A surface that mixes oily patches with acidic side chains poses a chemical problem: a binder has to cover the former without stranding the latter away from water or a polar partner. The site considered here, formed by helices and loops, is such a surface. It belongs to a death-on-curing family toxin from a type II toxin-antitoxin system of Bacillaceae.

The target sequence is: MKFEYLTYEDIIDIHDLALERYGGLQGHDKGCIEAKVAMPQEGFGDFEYYPRLFQKAAVYMYFITINHCFKDGNKRSGYLAASTFLNLNGYRIIVGNEELFNKCIEIADKKSRPILEDVEMWLEKYSEIYDYENDLDV

The binder is a nanobody, which starts as: QVQLQESGGGLVQPGGSLRLSCIASGRTRLTDLVGWFRQVPGKERTFVSGISWRTDSTYYVNSVKGRFTISRDRAKNTVYLQMNSLKPEDTAVYYCAAINFVLEHYYWGQGTQVTVSS

Modelled complex:
Amino acid sequence: MKFEYLTYEDIIDIHDLALERYGGLQGHDKGCIEAKVAMPQEGFGDFEYYPRLFQKAAVYMYFITINHCFKDGNKRSGYLAASTFLNLNGYRIIVGNEELFNKCIEIADKKSRPILEDVEMWLEKYSEIYDYENDLDV
Amino acid sequence: QVQLQESGGGLVQPGGSLRLSCIASGRTRLTDLVGWFRQVPGKERTFVSGISWRTDSTYYVNSVKGRFTISRDRAKNTVYLQMNSLKPEDTAVYYCAAINFVLEHYYWGQGTQVTVSS
């Protein structure tokens, strides 16, 4: 099964909209972002370091949050990237943005930082198959 | 960033037909749904019909089922709303919208007037 991945342009678009909604200063390191774009598909030969869907979502969330590729909005971009990746692959996260942001605060704090597997399990627990009908009031 | 341009509105008699078009330009890859909303003066915009950008699944409010048909032309990046059996109650400004539900972001066109009267 092939997953639909975020592109560099997708991550920049996500960040632009996050800043529009939550504020902050523009600016990023392009090479840093390109590395985050590549990371969910990294591996050796046919072996993938991150083979599972929710593991890949956690990779976006975790490393965009902590690697500071953006001047502002790293936490927001981290969880919105994970949410967008899951949505492209037929899932939605069922907890709100405040809970997602708080999870990114935990990830960013070296003293309380969960391991990647904990973030994967958390995302899977709070995700479900997506249907637009609930969003359209039809 | 997504830009939308509607066309095809006008004046038509009850029972008549109109076809609305919406050309989407810019980066639409993260768009979940493109569709149509309508607004009567003094009221909020309400959903009419939409098509999933990922699956081509179609959605309709009950009052238009069987009368309106939404479709898209992938090559032209255009969404169409074929409106048949029009009623005076369908009179409104029709807006094209491109929606990202994750980011809770709506891009809107300028609107096109549809008037159904004798």

Every structure and outcome here is computed, and nothing is measured in a laboratory. Numbering runs sequentially along each chain, not by an antibody scheme. Swaps are always in the binder, and the residues it contacts are the target's. Each candidate is made from and compared with the reference, the best design so far, and its swaps are carried forward only if it improves on that design.

What consequence does Asn100His have for binding to the target? Binding is predicted to weaken. Asn100, in CDR3, has no lasting partner, whereas histidine hydrogen-bonds to target Asp13 and rests against Leu17. Elsewhere, however, binder Ser52 and Phe101 lose Tyr132, and binder Tyr59 loses Leu136. The gain on the helix may come at the expense of the target's C-terminal loop.

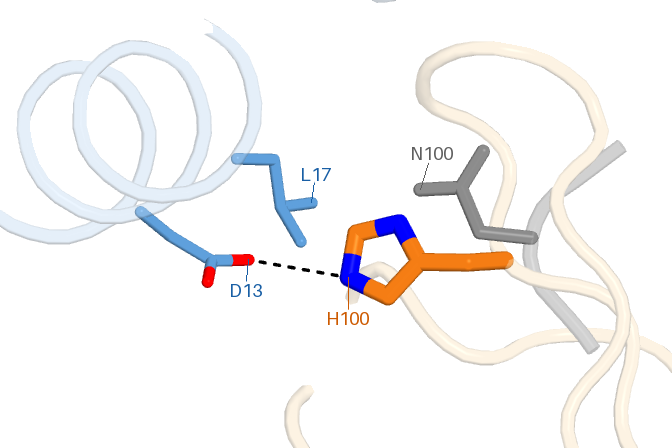
Asn100His is shown beside target Asp13 and Leu17, with the old side chain gray, the new one orange and target residues blue. In every panel, a dashed line is a polar contact in that particular model; the text follows the consensus of the predictions, so the two can differ.

What is the expected outcome of Phe101Met? Probably improved binding. This CDR3 phenylalanine lies against target Tyr132, Asp135 and Leu136, and methionine keeps all but Leu136. Binder Val102 now reaches Thr84, and binder Arg54 hydrogen-bonds to the backbone of Leu88. A flexible hydrophobic chain may let its neighbors settle more easily than a rigid ring does. The Met101 candidate becomes the reference.

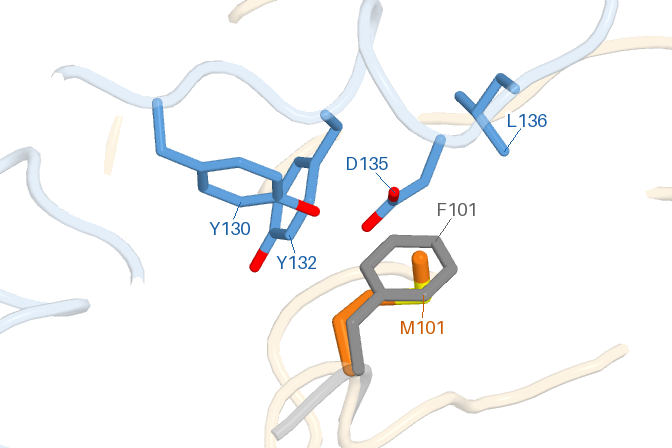
Phe101Met is shown with target Tyr130, Tyr132, Asp135 and Leu136.

Is the candidate with Thr28Ser, Arg29Gln, Leu103Ile and Tyr107Trp a stronger binder? No, it is predicted to be much weaker. In CDR1, Ser28 lets go of target Asp13, and Gln29 forfeits the arginine's salt bridges to Glu4 and Asp10 and its hydrogen bond to the Tyr5 backbone. In CDR3, Ile103 trades Leu80 for contact with Arg21 and Asn97, Trp107 leans on Leu17, and the binder shifts as a whole. Removing a positive charge beside acids is a plausible cost, though no swap is tested separately.

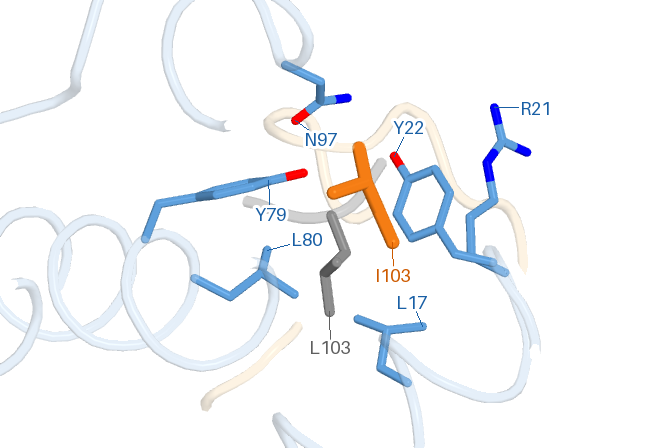
Leu103Ile is shown with target Leu17, Arg21, Leu80 and Asn97 among its surroundings.

Suppose Thr28Leu, Arg29Ser, Leu103Met and His105Tyr were present. Would this be a poorer binder? Yes, a far poorer one by prediction. Leu28 finds no steady partner, and Ser29 offers a hydrogen bond to target Asp13 in place of the arginine's salt bridges. Met103 and Tyr105 both leave Leu17 for Arg21, Leu80 is also given up, and the binder again moves. Charge pairing and hydrophobic contact suffer together, so their shares cannot be separated.

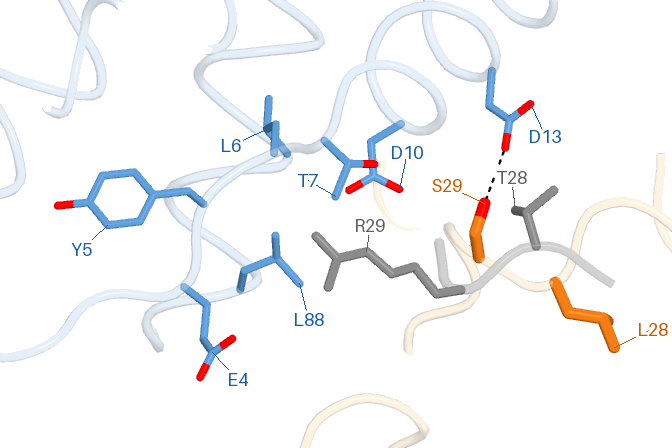
Arg29Ser and Thr28Leu are shown near target Glu4, Tyr5, Asp10 and Asp13.

What does Leu33Gly do to binding? Modelled binding becomes much weaker. The CDR1 leucine sits against target Tyr132 and Leu136, while glycine only grazes Leu136. The binder repositions, and its Asp32 loses a hydrogen bond to Tyr132 as its framework Phe47 loses Leu136. Removing the side chain probably leaves a gap and may also loosen CDR1 itself.

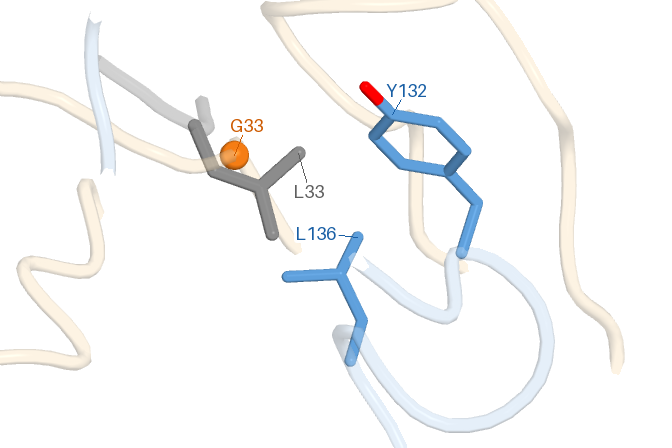
Leu33Gly is shown with target Tyr132 and Leu136.

What outcome is expected from Asn100His now that Met101 is in place? Probably diminished binding. Where asparagine just brushes target Leu17, histidine again lies against it and hydrogen-bonds to Asp13. But binder Ser52, Arg54 and Tyr59 lose contacts with Tyr132, Leu88 and Asp131, respectively, and binder Asp32 comes close to the like charge of Glu133. An attractive local bond seems not to pay for the disturbance elsewhere.

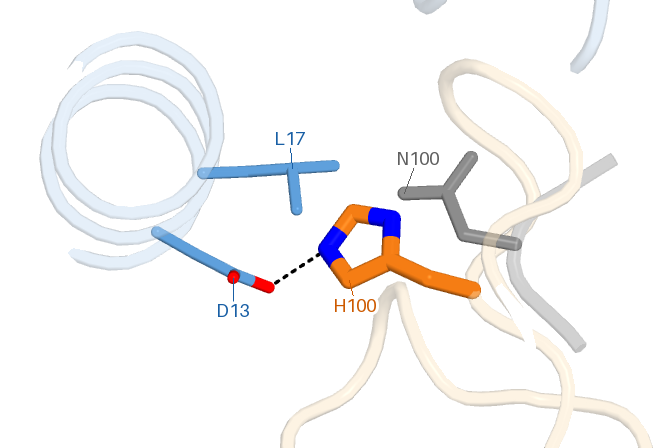
Asn100His is shown with target Asp13 and Leu17.

Does combining Leu30Gln, Arg54Tyr, Tyr59Ile and His105Glu give a stronger binder? No, the prediction is for a far weaker one. The candidate has no reliable placement on the target, so only the old contacts can be read. Leu30, in CDR1, lies against target Asp10, Ile14 and Thr84. In CDR2, Arg54 holds Leu88, and Tyr59 spans Asp131 to Glu133 as well as Leu136, while His105 touches Leu17. Putting polar groups against hydrophobic residues and making the binder more negative could both hurt.

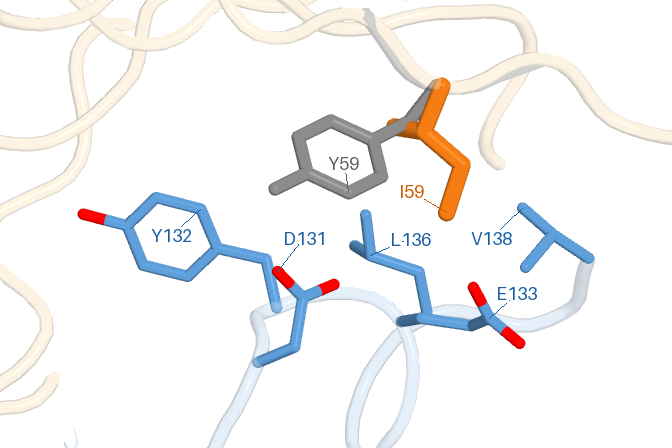
Tyr59Ile is shown with target Asp131, Tyr132, Glu133 and Leu136, with the candidate laid onto the reference's pose.

If Ser52Gly and Val102Thr were present, would the binder be poorer? Yes, it is predicted to be. Gly52, in CDR2, gives up the serine's contact with target Tyr132. Val102 nestles against Ser83, Thr84 and Asn87, whereas the similarly shaped threonine hydrogen-bonds to Ser83 and Asn87. Binder Arg54 and Tyr59 meanwhile lose hydrogen bonds, so the new polar contacts may merely replace others while packing is lost.

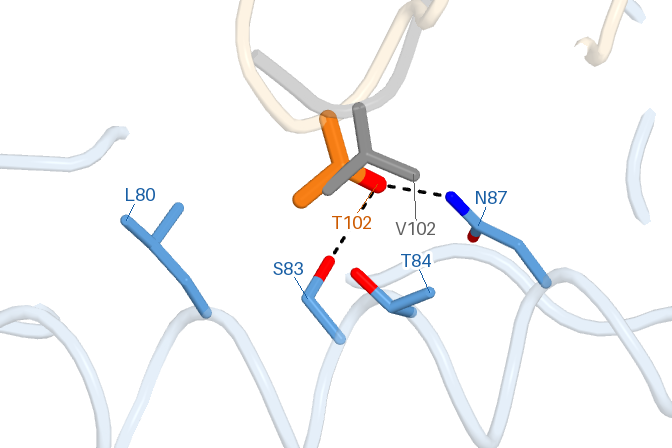
Val102Thr is shown with target Leu80, Ser83, Thr84 and Asn87.

What consequence do Asp32Arg, Ser52Gly, Asn100His and Val102Thr have together? Binding is predicted to strengthen. Asp32, in CDR1, hydrogen-bonds to target Tyr132, while the longer arginine reaches the backbone of both Tyr132 and Asp135. The binder shifts, and Thr102 now sits among Ile14, Leu17 and Leu80 with a hydrogen bond to Thr84. His100 engages Asp13 and Leu17, and Gly52 skims Glu133.

Arg32 is the only ingredient not tried before, and its charge should suit the acidic loop. Still, the comparison cannot tell whether it acts alone or makes the other swaps useful. All four enter the reference.

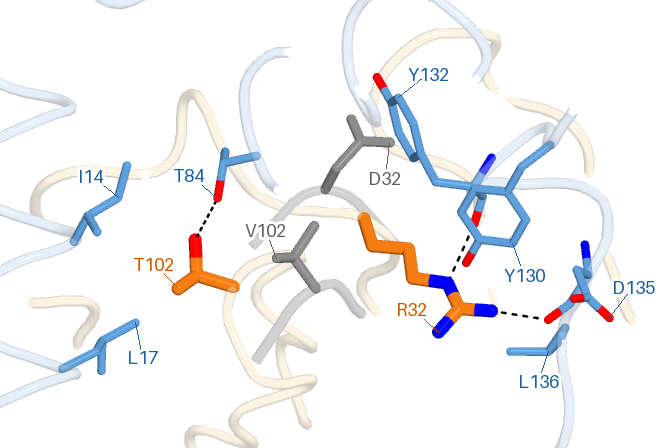
Val102Thr and Asp32Arg are shown with target Ile14, Leu17, Thr84, Tyr132 and Asp135.

What is the expected outcome of Tyr107Arg? Probably greatly diminished binding. The CDR3 tyrosine has only glancing contact with target Asp13 and Leu17, and arginine forms a salt bridge with Glu20. Yet binder Thr102 leaves Ile14, Leu17 and Leu80 to lie against Ser83 and Thr84. A peripheral salt bridge appears to be poor compensation for losing that hydrophobic seat.

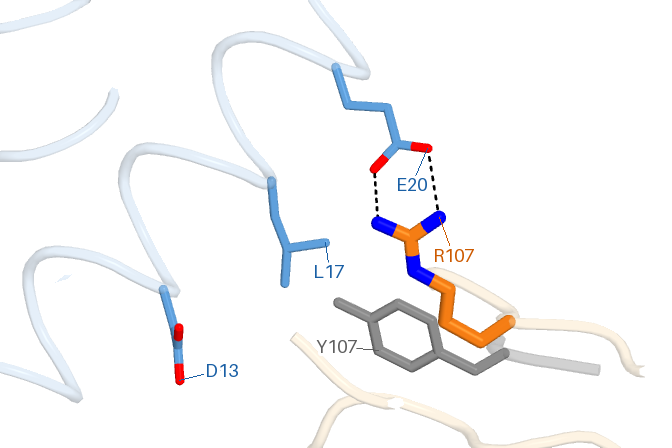
Tyr107Arg is shown with target Asp13, Leu17 and Glu20.

Is the candidate carrying Arg32Leu, Trp53Asn, Tyr59Ser and Met101Thr a stronger binder? No, it is modelled as much weaker. Leu32 touches target Leu88 and Tyr132 but cannot reproduce the arginine's hydrogen bonds. Ser59 keeps Leu136 and loses the bond to the Glu133 backbone. Thr101 exchanges the methionine's contact with Thr84, Leu88 and Tyr132 for a hydrogen bond to Asn87. Asn53, in CDR2, retains its main-chain bond to Glu133 and adds a bond to Tyr132, apparently too little to offset the combined losses.

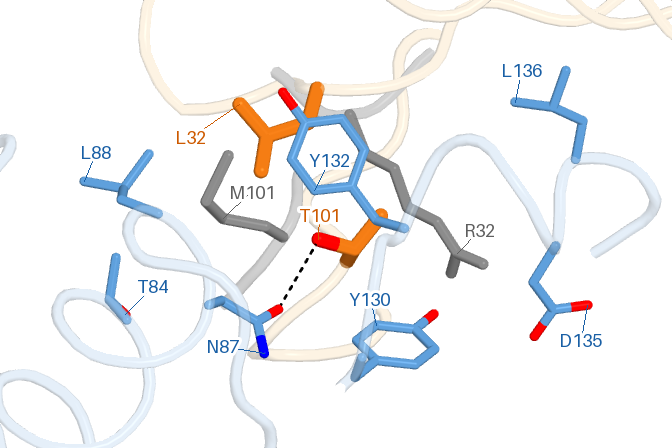
Arg32Leu and Met101Thr are shown with target Thr84, Asn87, Leu88, Tyr132 and Asp135.

Suppose Thr31Ile and Arg54Lys were introduced. Would the binder become poorer? No, it is predicted to become better. Thr31, in CDR1, hardly meets target Tyr132, and isoleucine has no steady partner. Lys54 drops the arginine's salt bridge to Asp131 and hydrogen bond to Tyr132, but lies along Tyr132 and Glu133 and keeps the main-chain bond to Glu133. Binder Arg32, Ile99 and Leu103 gain contact with Asp135, Val138 and Leu17, respectively, while binder Arg27 and Leu33 lose contacts. These exchanges do not clearly explain the improvement. Both swaps join the reference.

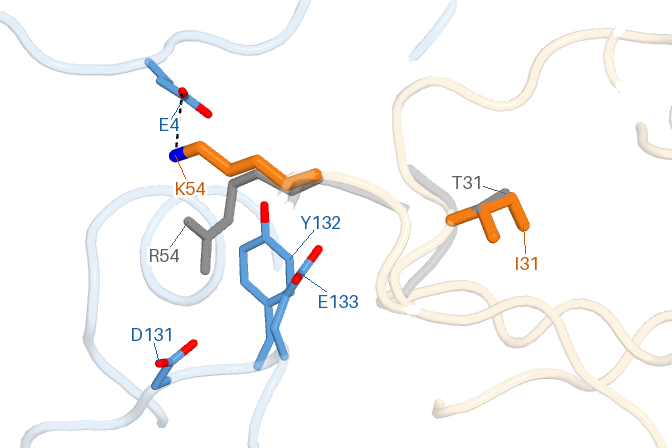
Arg54Lys and Thr31Ile are shown with target Glu4, Asp131, Tyr132 and Glu133.

How does Gly52Ala affect binding? Computed binding becomes weaker. The added methyl group presses against target Glu133, which glycine only skims. Binder Lys54 then loses its packing with Glu133, binder Arg32 its packing with Asp135, and binder Leu30 its contact with Ile14. In this arrangement, even a small side chain may keep the target's loop from settling against CDR2.

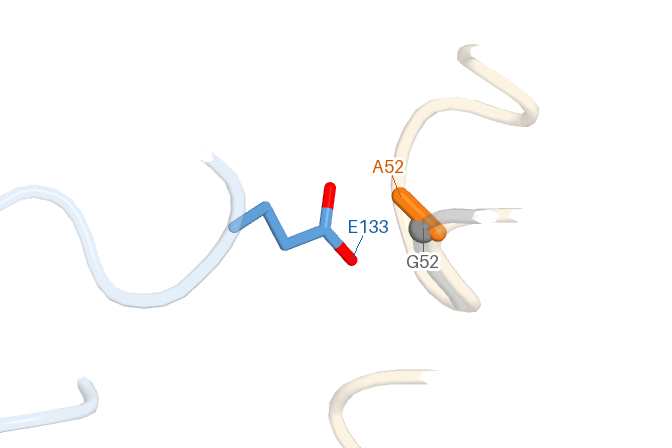
Gly52Ala is shown beside target Glu133.

What should be expected from Arg32Asp, Lys54Arg, Met101Phe and Thr102Val? Probably much poorer binding. These swaps restore starting residues, and the binder shifts. Asp32 bonds to target Tyr130 and Tyr132 but loses Asp135, and Arg54 moves from Tyr132 and Glu133 to Asn87 and Leu88. Phe101 leaves Thr84 and Leu88 for Asp135 and Leu136, while Val102 touches Ser83 in place of the hydrophobic patch. Binder Trp53 and Thr55 also lose their main-chain bonds to Glu133, so the hold on both helices and loop seems to suffer.

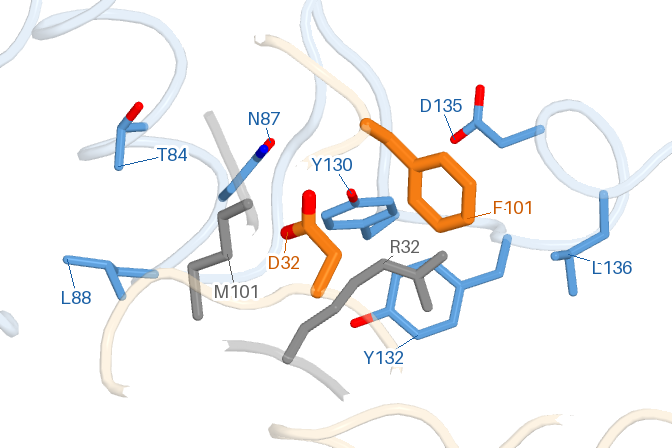
Arg32Asp and Met101Phe are shown with target Thr84, Leu88, Tyr130, Tyr132, Asp135 and Leu136.

Do Arg32Gly and Tyr59Trp make a stronger binder? No, a much weaker one is predicted. Glycine has no side chain with which to reach the backbone of target Tyr132 and Asp135. Tryptophan lies against Glu133 and Asn134, but lacks the tyrosine's hydrogen bonds to them and its contact with Leu136. Both swaps remove polar links to the same loop, and either could be responsible.

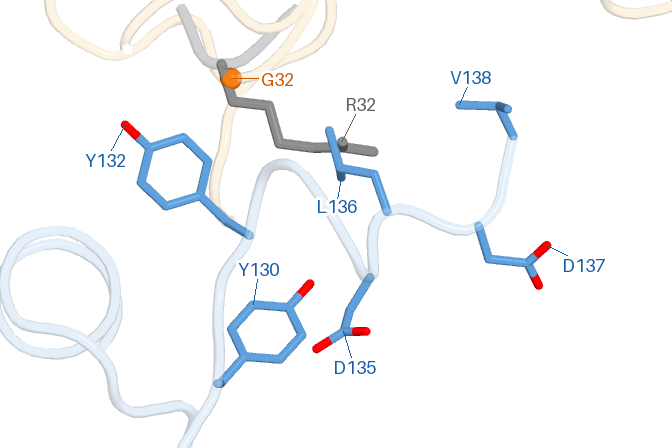
Arg32Gly is shown with target Tyr132, Asp135 and nearby loop residues.

With Tyr59Val, His105Thr, Tyr106Asn and Tyr107Ser, would this be a poorer binder? Yes, according to the prediction. Val59 keeps target Leu136 but cannot hydrogen-bond to Glu133 or Asn134. In CDR3, Thr105 has less contact with Leu17, and Asn106 and Ser107 give up faint contacts with Val138 and Leu17. Binder Arg32 also loses its bond to Tyr132, and binder Trp53 and Lys54 lose theirs to Glu133. A looser hold on the loop is a likely cause, though it cannot be assigned to one swap.

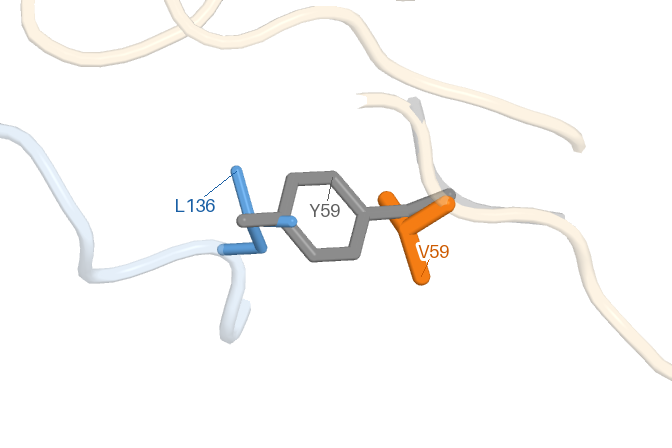
Tyr59Val is shown beside target Leu136, with the reference laid onto the candidate's pose.

What consequence does Arg32Asp have on its own? Predicted binding becomes much weaker. Aspartate hydrogen-bonds to target Tyr130 and, through its main chain, to Tyr132, but no longer holds Asp135. The binder shifts, and its Trp53 and Lys54 lose their main-chain bonds to Glu133. This swap isolates position 32 and shows that the reference depends on its arginine. Reach, hydrogen-bond donors and positive charge probably all matter, since the leucine and glycine candidates, which lack them, also fare poorly.

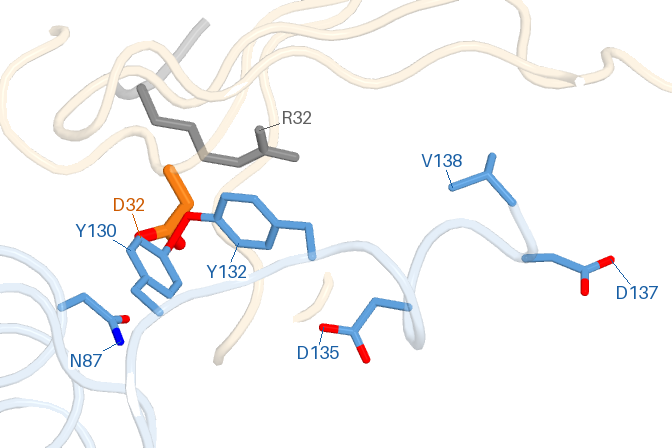
Arg32Asp is shown with target Tyr130, Tyr132, Asp135 and their neighbors.

What is the expected outcome of Leu30Ser? Probably a severe loss of binding. Leu30 spans target Asp10, Ile14, Thr84 and Leu88, and with serine there the binder finds no dependable position. The leucine seems to act as a hydrophobic anchor between helices, a role that a small polar side chain cannot fill. The earlier candidate containing Gln30 fits this reading.

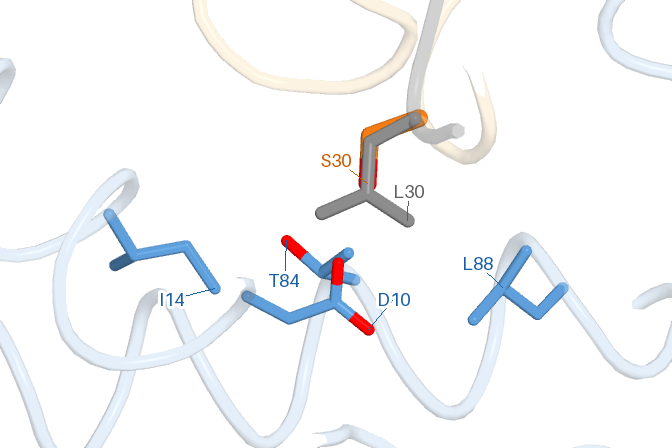
Leu30Ser is shown with target Asp10, Ile14, Thr84 and Leu88.

The best design overall is the reference carrying Thr31Ile, Asp32Arg, Ser52Gly, Arg54Lys, Asn100His, Phe101Met and Val102Thr. It is predicted to bind far better than the starting nanobody, and its interface is modelled with confidence.

Its sequence is: QVQLQESGGGLVQPGGSLRLSCIASGRTRLIRLVGWFRQVPGKERTFVSGIGWKTDSTYYVNSVKGRFTISRDRAKNTVYLQMNSLKPEDTAVYYCAAIHMTLEHYYWGQGTQVTVSS

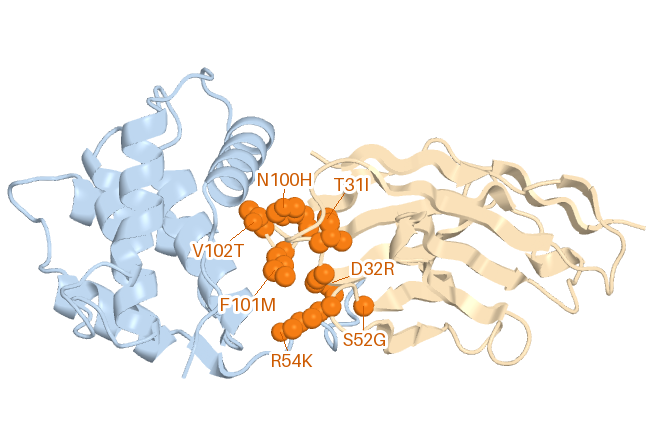
The whole final complex is shown with the target pale blue, the binder pale orange and the side chains that differ from the start as orange spheres.

On the target's helices, the predictions favor hydrophobic cover. Binder Leu30 lies against Ile14 and Leu88, flexible Met101 links Leu88 to Tyr132, and Thr102 and Leu103 cover Leu17 and Leu80, with the threonine also hydrogen-bonding to Thr84. Alongside, binder Arg27 and Arg29 pair with target Asp13 and Asp10, although neither arginine is tested alone.

At the target's acidic C-terminal loop, the predictions favor hydrogen bonds, many of them to the backbone. Binder position 32 calls for a long, positive donor, and glycine at 52 seems to leave room for binder residues 53 to 55 to meet Glu133. Tyr59 supplies both a hydroxyl for that loop and a ring for Leu136.

The predictions disfavor a small polar residue at binder position 30, an acid at 32, glycine at 33, added bulk at 52 in the final arrangement, and arginine at 107. A new hydrogen bond or salt bridge is not enough by itself: His100 and Thr102 each appear first in poorer candidates and later in the best one, so a swap has to be judged by what happens across the whole interface.